Mutating a minibinder against an Aliivibrio DUF4123 protein

The target is a DUF4123 domain-containing protein from Aliivibrio.

Target sequence: MEMQCFDSLVIDDFSSFYLMLDTCQSVDVLKQLYQLDTVIEQEPLYLYEPWDDMISVSPYLVKATLVIAQWFESQRGQLDGFLFSSALDLESLAEHLRSVIKVQSPYGSSIILKSAHSGCANVLFSTGTDWYWQHIDEVWLPYKKGWAHYLSPCSEMKSVKPYRLTDEQWEALGELATENAYAYVLNHVEHFFPHCLENVTDKQKWIQYWFEAAYSRGFQNESDVCLFMNVMGYLGKEAITTDKYPKITELIYQTSQQTPSQRIKQAADLAYQYRQSMQKDLQE

Starting binder: MDRELLDLLEEVVDYGDDQGLLKNNEKFRRLKKEVKRYGPDIDYEGDAEEIGEELFDLFEENRDEMSEEQIETMEDLREEFEEIVEQ

Predicted structure:
Amino acid sequence: MEMQCFDSLVIDDFSSFYLMLDTCQSVDVLKQLYQLDTVIEQEPLYLYEPWDDMISVSPYLVKATLVIAQWFESQRGQLDGFLFSSALDLESLAEHLRSVIKVQSPYGSSIILKSAHSGCANVLFSTGTDWYWQHIDEVWLPYKKGWAHYLSPCSEMKSVKPYRLTDEQWEALGELATENAYAYVLNHVEHFFPHCLENVTDKQKWIQYWFEAAYSRGFQNESDVCLFMNVMGYLGKEAITTDKYPKITELIYQTSQQTPSQRIKQAADLAYQYRQSMQKDLQE
Amino acid sequence: MDRELLDLLEEVVDYGDDQGLLKNNEKFRRLKKEVKRYGPDIDYEGDAEEIGEELFDLFEENRDEMSEEQIETMEDLREEFEEIVEQ
Repeated sequence: MEMQCFDSLVIDDFSSFYLMLDTCQSVDVLKQLYQLDTVIEQEPLYLYEPWDDMISVSPYLVKATLVIAQWFESQRGQLDGFLFSSALDLESLAEHLRSVIKVQSPYGSSIILKSAHSGCANVLFSTGTDWYWQHIDEVWLPYKKGWAHYLSPCSEMKSVKPYRLTDEQWEALGELATENAYAYVLNHVEHFFPHCLENVTDKQKWIQYWFEAAYSRGFQNESDVCLFMNVMGYLGKEAITTDKYPKITELIYQTSQQTPSQRIKQAADLAYQYRQSMQKDLQE
Repeated sequence: MDRELLDLLEEVVDYGDDQGLLKNNEKFRRLKKEVKRYGPDIDYEGDAEEIGEELFDLFEENRDEMSEEQIETMEDLREEFEEIVEQ
């Protein structure tokens, strides 16, 4: 589907609009919502079985008002979610949305979609997914520094349960997960090892380079890549690029009976020990 | 619970890749894609045990392509898997 990009929301009438709101990041999201000077009508998607044990991390379906939409827009970068229109009332819409939380991978495995994650929603809406568009007329999703806008393709509903992701959608979700992993590892370095970034002009290219370096050595999930970055953070990049610390480079570059995760865990622990020994020797 | 199990399955897949095992196996390629899709946007619902059983059975079916050390490591990982499942 062709996406229209906007710098700001362009909605004149909120009477049929809803906000799908992520609350997983902070308890403060709901507090902020209820402090707004507007009527609050909302329903958590995880209100009923089988989801009710996870109510504390539920996405919330919120009837949109001008005040709510302005608040959501003002919180770009802090909040996730999206605005969309539907002819259904709140309770009926929530029930429908519950029916699309659990779907199948292309290979038949059951998965749970994070309903308020705008990246995932963009993959499903932008590909014209009939079961995902059902009862939804238009959507406004955070995209880059602005908004992506889609209109319902008005296609005949052909899919039947269980709903299944296509191979193309599965690949797109994987690419989204990779981008999120870059951001996660970069945030880890920014928080624990900011000195690694002091002379870096393009942080996105920098993290892509080191993530790919870790990946090529078999460290292919964000936890292991963070451990790879810990080696650099404690000992400098020469710990990775030279043989200055032979036990470290053995663990990073040589396969063994140990798994990659076991090797990088040991390398990061050893790097920490070397760092502590150097700090202890320098203290007076 | 399922997150601990999925982390172990990622370790198994990464070991297989690291050792060059099952390079041309379509079922392994498929299972890798399923294991590697755990991110902030999706979670598995109840399937991690089934995926793990399928993954370990695949390595067992291809035991003759593995060294003694690789078999030992897979058996250790399967034992960890079974302990997590049985808790």

All structures and outcomes here are computed predictions, untested by experiment.

1. The starting binder, the first template, takes E to K at position 34 and D to I at 47. E34, in helix 2, lies against target Y107 and hydrogen-bonds to S109; loop residue D47 bonds to the target's S110 backbone. The predicted outcome is a large loss of binding. The binder has no reliable placement, perhaps because two hydrogen-bond acceptors are gone.

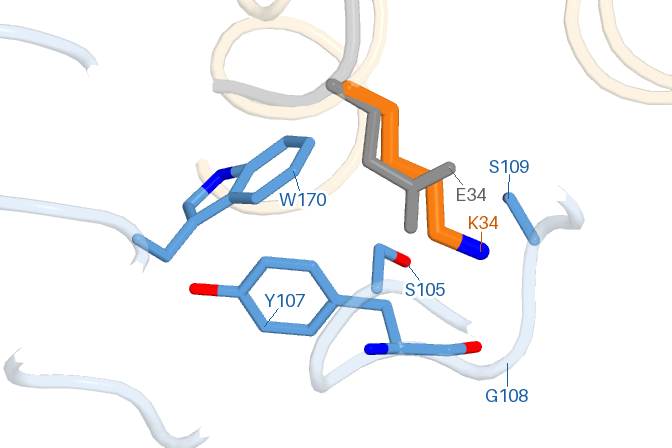
E to K at 34 near target Y107 and S109, with the old side chain gray, the new one orange and target residues blue. Here and below, any dashes link polar atoms that lie close in one sampled model; the text counts only contacts that most of the models share.

2. This round tries Y to L at position 15, R to I at 30 and Y to V at 44. The old residues touch target Q258/T259, Y107 and S109/I111, respectively. Honestly, the modelled mutant looks like a big step backward. No dependable pose emerges; shorter side chains may loosen all three patches.

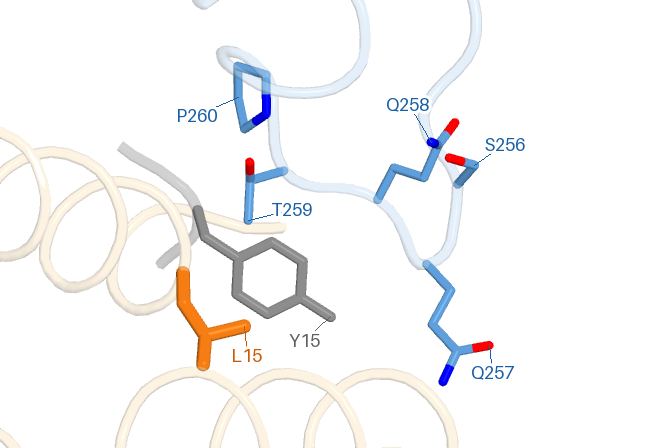
Y to L at 15, beside target Q258 and T259.

3. The mutations are E to L at position 11, P to Y at 40 and E to D at 45. E11 hydrogen-bonds to target T259, P40 meets target H117 and N180, and E45 pairs with target K102. With these introduced, predicted affinity falls sharply. The complex is too uncertain to show why.

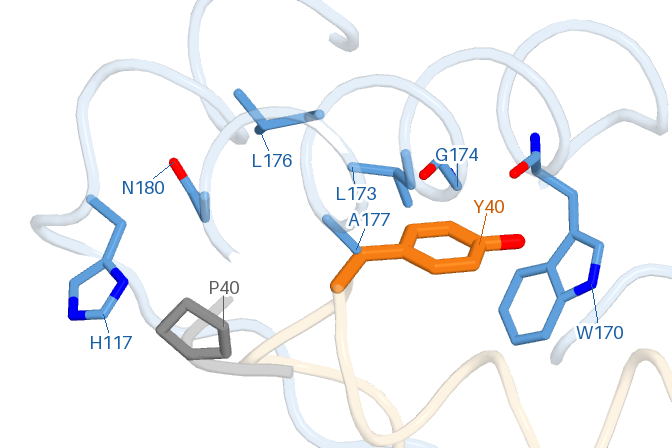
P to Y at 40, near target H117 and N180.

4. Next come Q to T at position 19, R to H at 37 and E to Q at 72. The originals hydrogen-bond to the target's S256 backbone, W170 backbone and Q257, respectively. Predicted binding, given these mutations, drops. H37 keeps its bond and adds target L173, but T19 and Q72 disengage, suggesting that their former polar contacts matter.

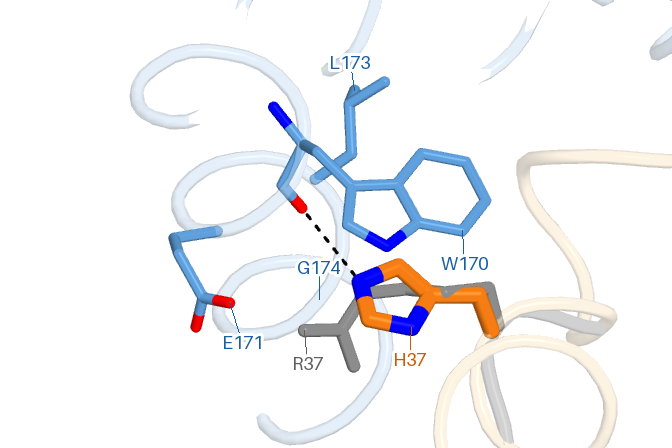
R to H at 37, with target W170, L173 and G174.

5. The template takes E to R at position 11, K to L at 33 and E to M at 34. The glutamates hydrogen-bond to target T259 and S109, and K33 rests on target Y107. The computed outcome is a heavy loss of binding. No placement is convincing, possibly because neither replacement reproduces glutamate's hydrogen bonding.

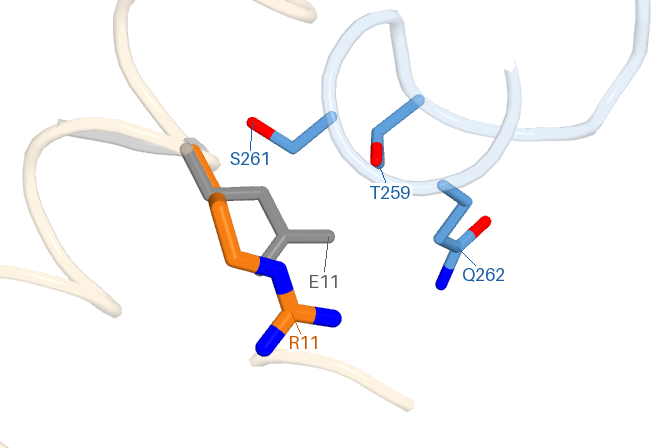
E to R at 11, near target T259 and S261.

6. This round pairs R to I at position 37 with I to R at 51. R37 contacts target W170 and G174, while I51, in helix 3, grazes target S109. The mutant looks like an improvement in predicted binding and becomes the template. I37 gives up a hydrogen bond but sits against target W170, L173 and G174, a largely nonpolar patch that plausibly suits it. R51 stays peripheral, though neither mutation is tested alone.

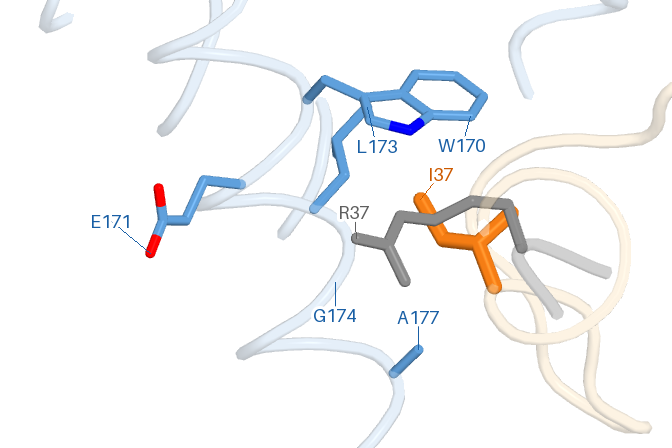
R to I at 37, with target W170, L173 and G174.

7. The mutations are G to L at position 39 and E to K at 45, where the template only brushes target E222 and I112. With both introduced, expected affinity falls steeply. L39 skims target K114, K45 finds no lasting partner, and binder E34 leaves target Y107. The slight original contacts do not explain so large an effect.

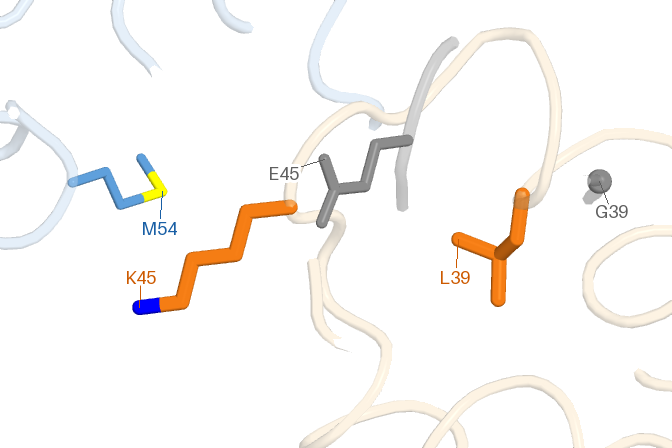
E to K at 45 and G to L at 39, with target M54.

8. Next are Y to A at position 15 and G to H at 39. Y15, in helix 1, covers target Q258, T259 and P260; G39 hardly reaches target E222. Modelled binding, given this pair, drops sharply. The pose is unresolved. Alanine may leave a gap, or the binder may need glycine's small size at 39.

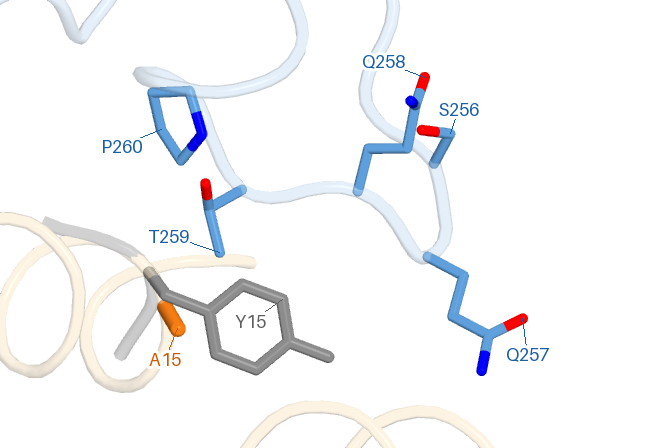
Y to A at 15, beside target Q258, T259 and P260.

9. The template takes D to E at position 18, K to R at 36 and P to Y at 40. D18 forms a salt bridge with target R263, K36 bonds to the target's Q220 backbone, and P40 touches target Y184 and E222. The predicted outcome is a loss of binding. The bridge survives, R36 bonds to target Q220, and Y40 reaches target A177 and A181, so the contacts offer no clear cause.

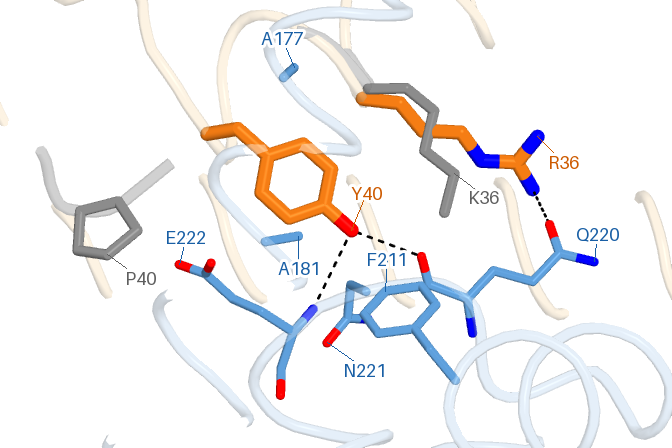
P to Y at 40 and K to R at 36, near target A177, A181 and Q220.

10. This round tries Y to L at position 15, E to H at 34 and K to L at 36. Y15 lies along target Q258 to P260, E34 hydrogen-bonds to target S105 and S109, and K36 to target Q220. Honestly, the prediction looks like a major step backward. No trustworthy pose remains; losing both ring packing and polar contacts may be responsible.

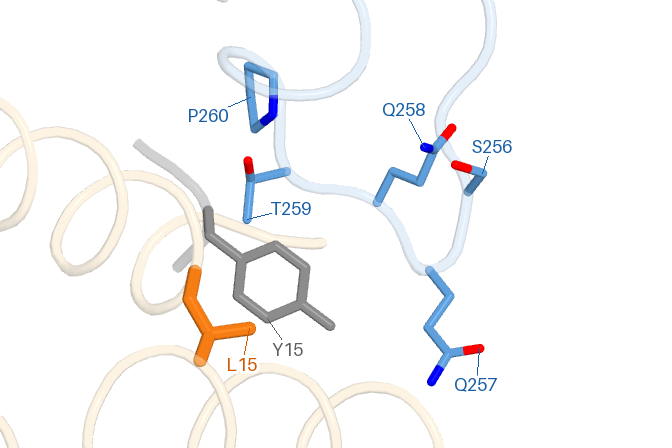
Y to L at 15, near target Q258, T259 and P260.

11. The mutations are I to F at position 42 and E to R at 72. I42 grazes target K114, and E72, in helix 4, hydrogen-bonds to target Q257. With these introduced, predicted affinity falls. Neither new side chain holds a contact. Salt bridges appear elsewhere, but apparently fail to offset the lost bond and reduced packing by binder Y15 and E34.

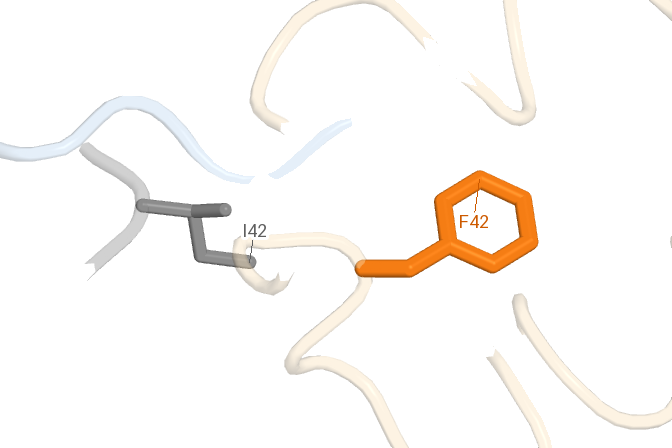
I to F at 42, with no target residue near enough to draw.

12. Next come P to Y at position 40, D to G at 41 and E to D at 69. P40 meets target Y184 and E222, D41 skims target H117 and N180, and E69 contacts target Q257. Computed binding stays about level, and the template is kept. Y40 settles on target H117, L176, A177 and N180, and G41 bonds to the target's K114 backbone, while D69 loses a backbone bond. These changes may cancel.

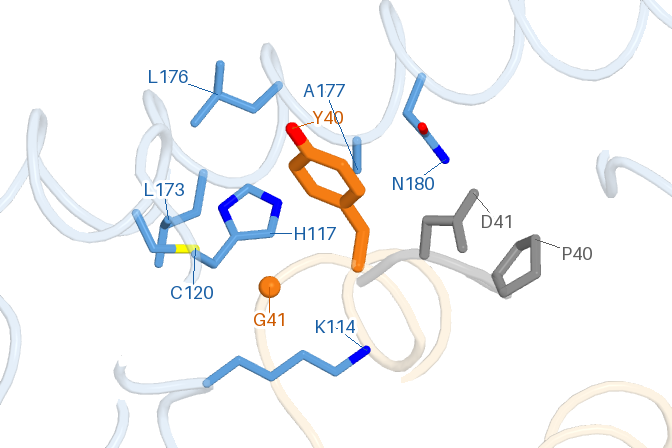
P to Y at 40 and D to G at 41, with target K114, H117 and L176.

13. The template takes K to L at position 36, E to H at 45 and G to R at 46. K36 bonds to target Q220, E45 brushes target I112, and G46 has no stable partner. The predicted outcome is a large loss of binding. R46 gains a salt bridge to target D53, but binder Y15, E34 and I37 lose packing on target P260, Y107 and W170, respectively, probably a poor trade.

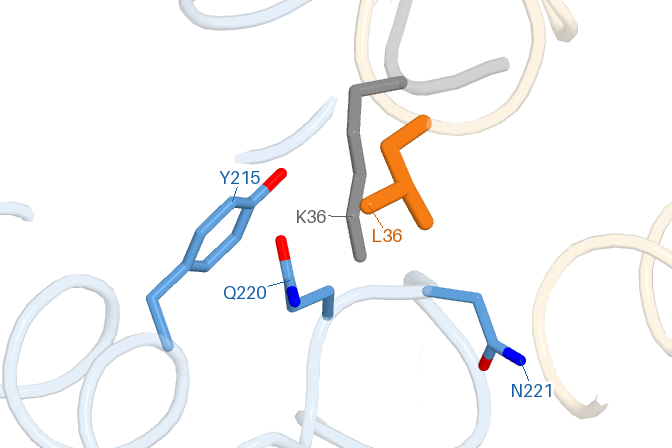
K to L at 36, near target Y215, Q220 and N221.

14. This round combines P to Y at position 40, I to V at 42 and D to L at 43. P40 touches target Y184 and E222, while I42 and D43 scarcely reach target K114. The modelled mutant looks like an improvement and becomes the template. Y40 lies against target A177, T178, A181 and E222 and bonds to N180 and Q220. V42 meets target L176, A177 and N180, L43 covers target W170, and binder Y44 pairs backbones with target I112. Since Y40 brings no gain in its earlier combinations, the benefit likely depends on the more nonpolar loop.

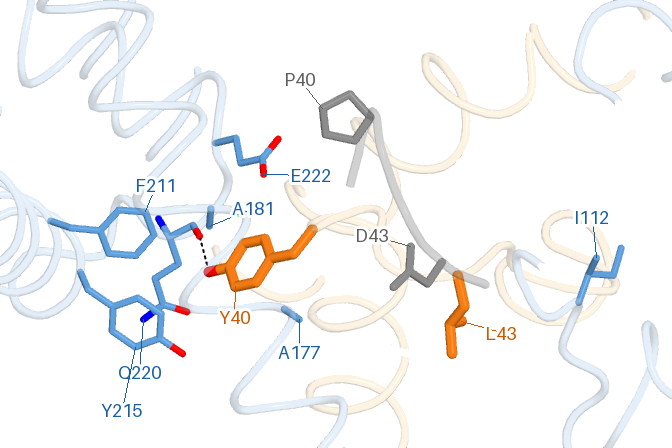
P to Y at 40 and D to L at 43, with target I112, A177, A181 and E222.

15. The mutations are Y to F at position 15, Q to L at 19 and G to L at 39. Y15 covers target Q258 to P260, Q19 bonds to the target's S256 backbone, and G39 grazes target E222. With all three introduced, expected affinity plunges. The placement is uncertain. Leucine cannot make glutamine's hydrogen bond and may crowd position 39, so phenylalanine need not be at fault.

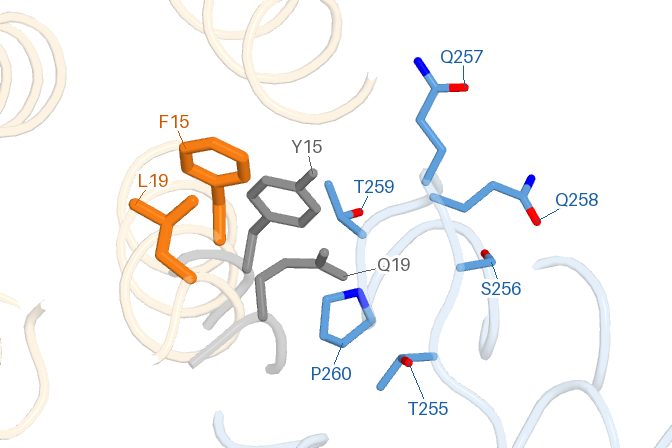
Y to F at 15 and Q to L at 19, beside target T255 to P260.

16. Next are K to Y at position 36, Y to G at 44 and R to K at 51. Y44 rests on target I112 and K114, while K36 and R51 make only glancing contacts. Predicted binding, given these mutations, drops steeply. G44 keeps the backbone bond to target I112 but lacks the ring's packing, a plausible cause even though Y36 gains contact with target Q220.

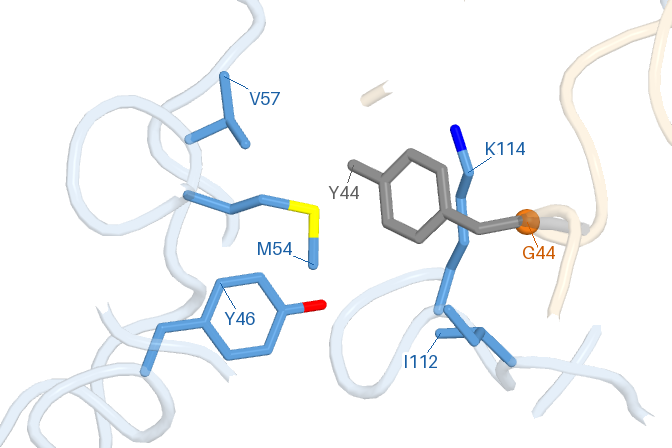
Y to G at 44, with target M54, I112 and K114.

17. The template takes Y to Q at position 38, Y to I at 40 and D to W at 41. Y38 touches target I111, Y40 lies along the target helix around A177, and D41 forms a salt bridge with target K114. The computed outcome is a loss of binding. The pose shifts: I40 meets target H117 and L173, W41 meets target I111 and W170, and Q38 disengages. The new packing seemingly cannot repay the lost bridge and displaced contacts.

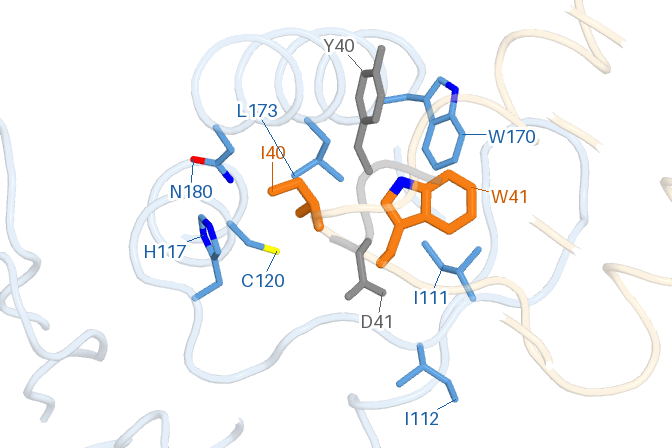
Y to I at 40 and D to W at 41, near target I111, H117 and W170.

The best design is the round 14 template, predicted to bind far better than the start. It carries I37 and R51 from round 6, plus Y40, V42 and L43.

Final binder: MDRELLDLLEEVVDYGDDQGLLKNNEKFRRLKKEVKIYGYDVLYEGDAEERGEELFDLFEENRDEMSEEQIETMEDLREEFEEIVEQ

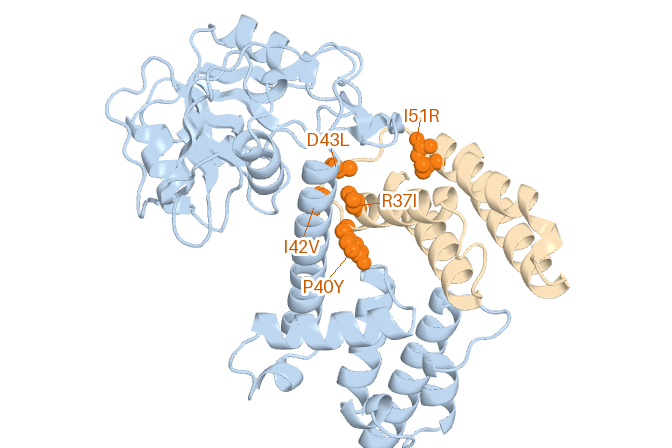
The final complex, with the target pale blue, the binder pale orange and side chains that differ from the start as orange spheres.

The predictions favor nonpolar binder side chains along the target stretch from W170 to A181: isoleucine at 37, valine at 42 and leucine at 43, with a tyrosine at 40 that both packs and hydrogen-bonds. Nearby, they favor binder tyrosines at 38 and 44 against target I111 and I112, an acid at 41 facing target K114, and a loop backbone paired with target S110 and I112.

They also favor keeping binder Y15 on target Q258 to P260, supported by hydrogen-bonding side chains at 11, 19 and 72 and an acid at 18 facing target R263. Binder E34 suits the hydroxyls of target S105 and S109.

Because mutations always come in groups, advice on single positions is inferred. Still, every variant replacing binder Y15, E34, G39 or E45 fares far worse, even though the last two contribute little contact in the later templates. The predictions also argue against removing the ring at 44, or gaining an outlying salt bridge or bulky contact at the expense of established packing.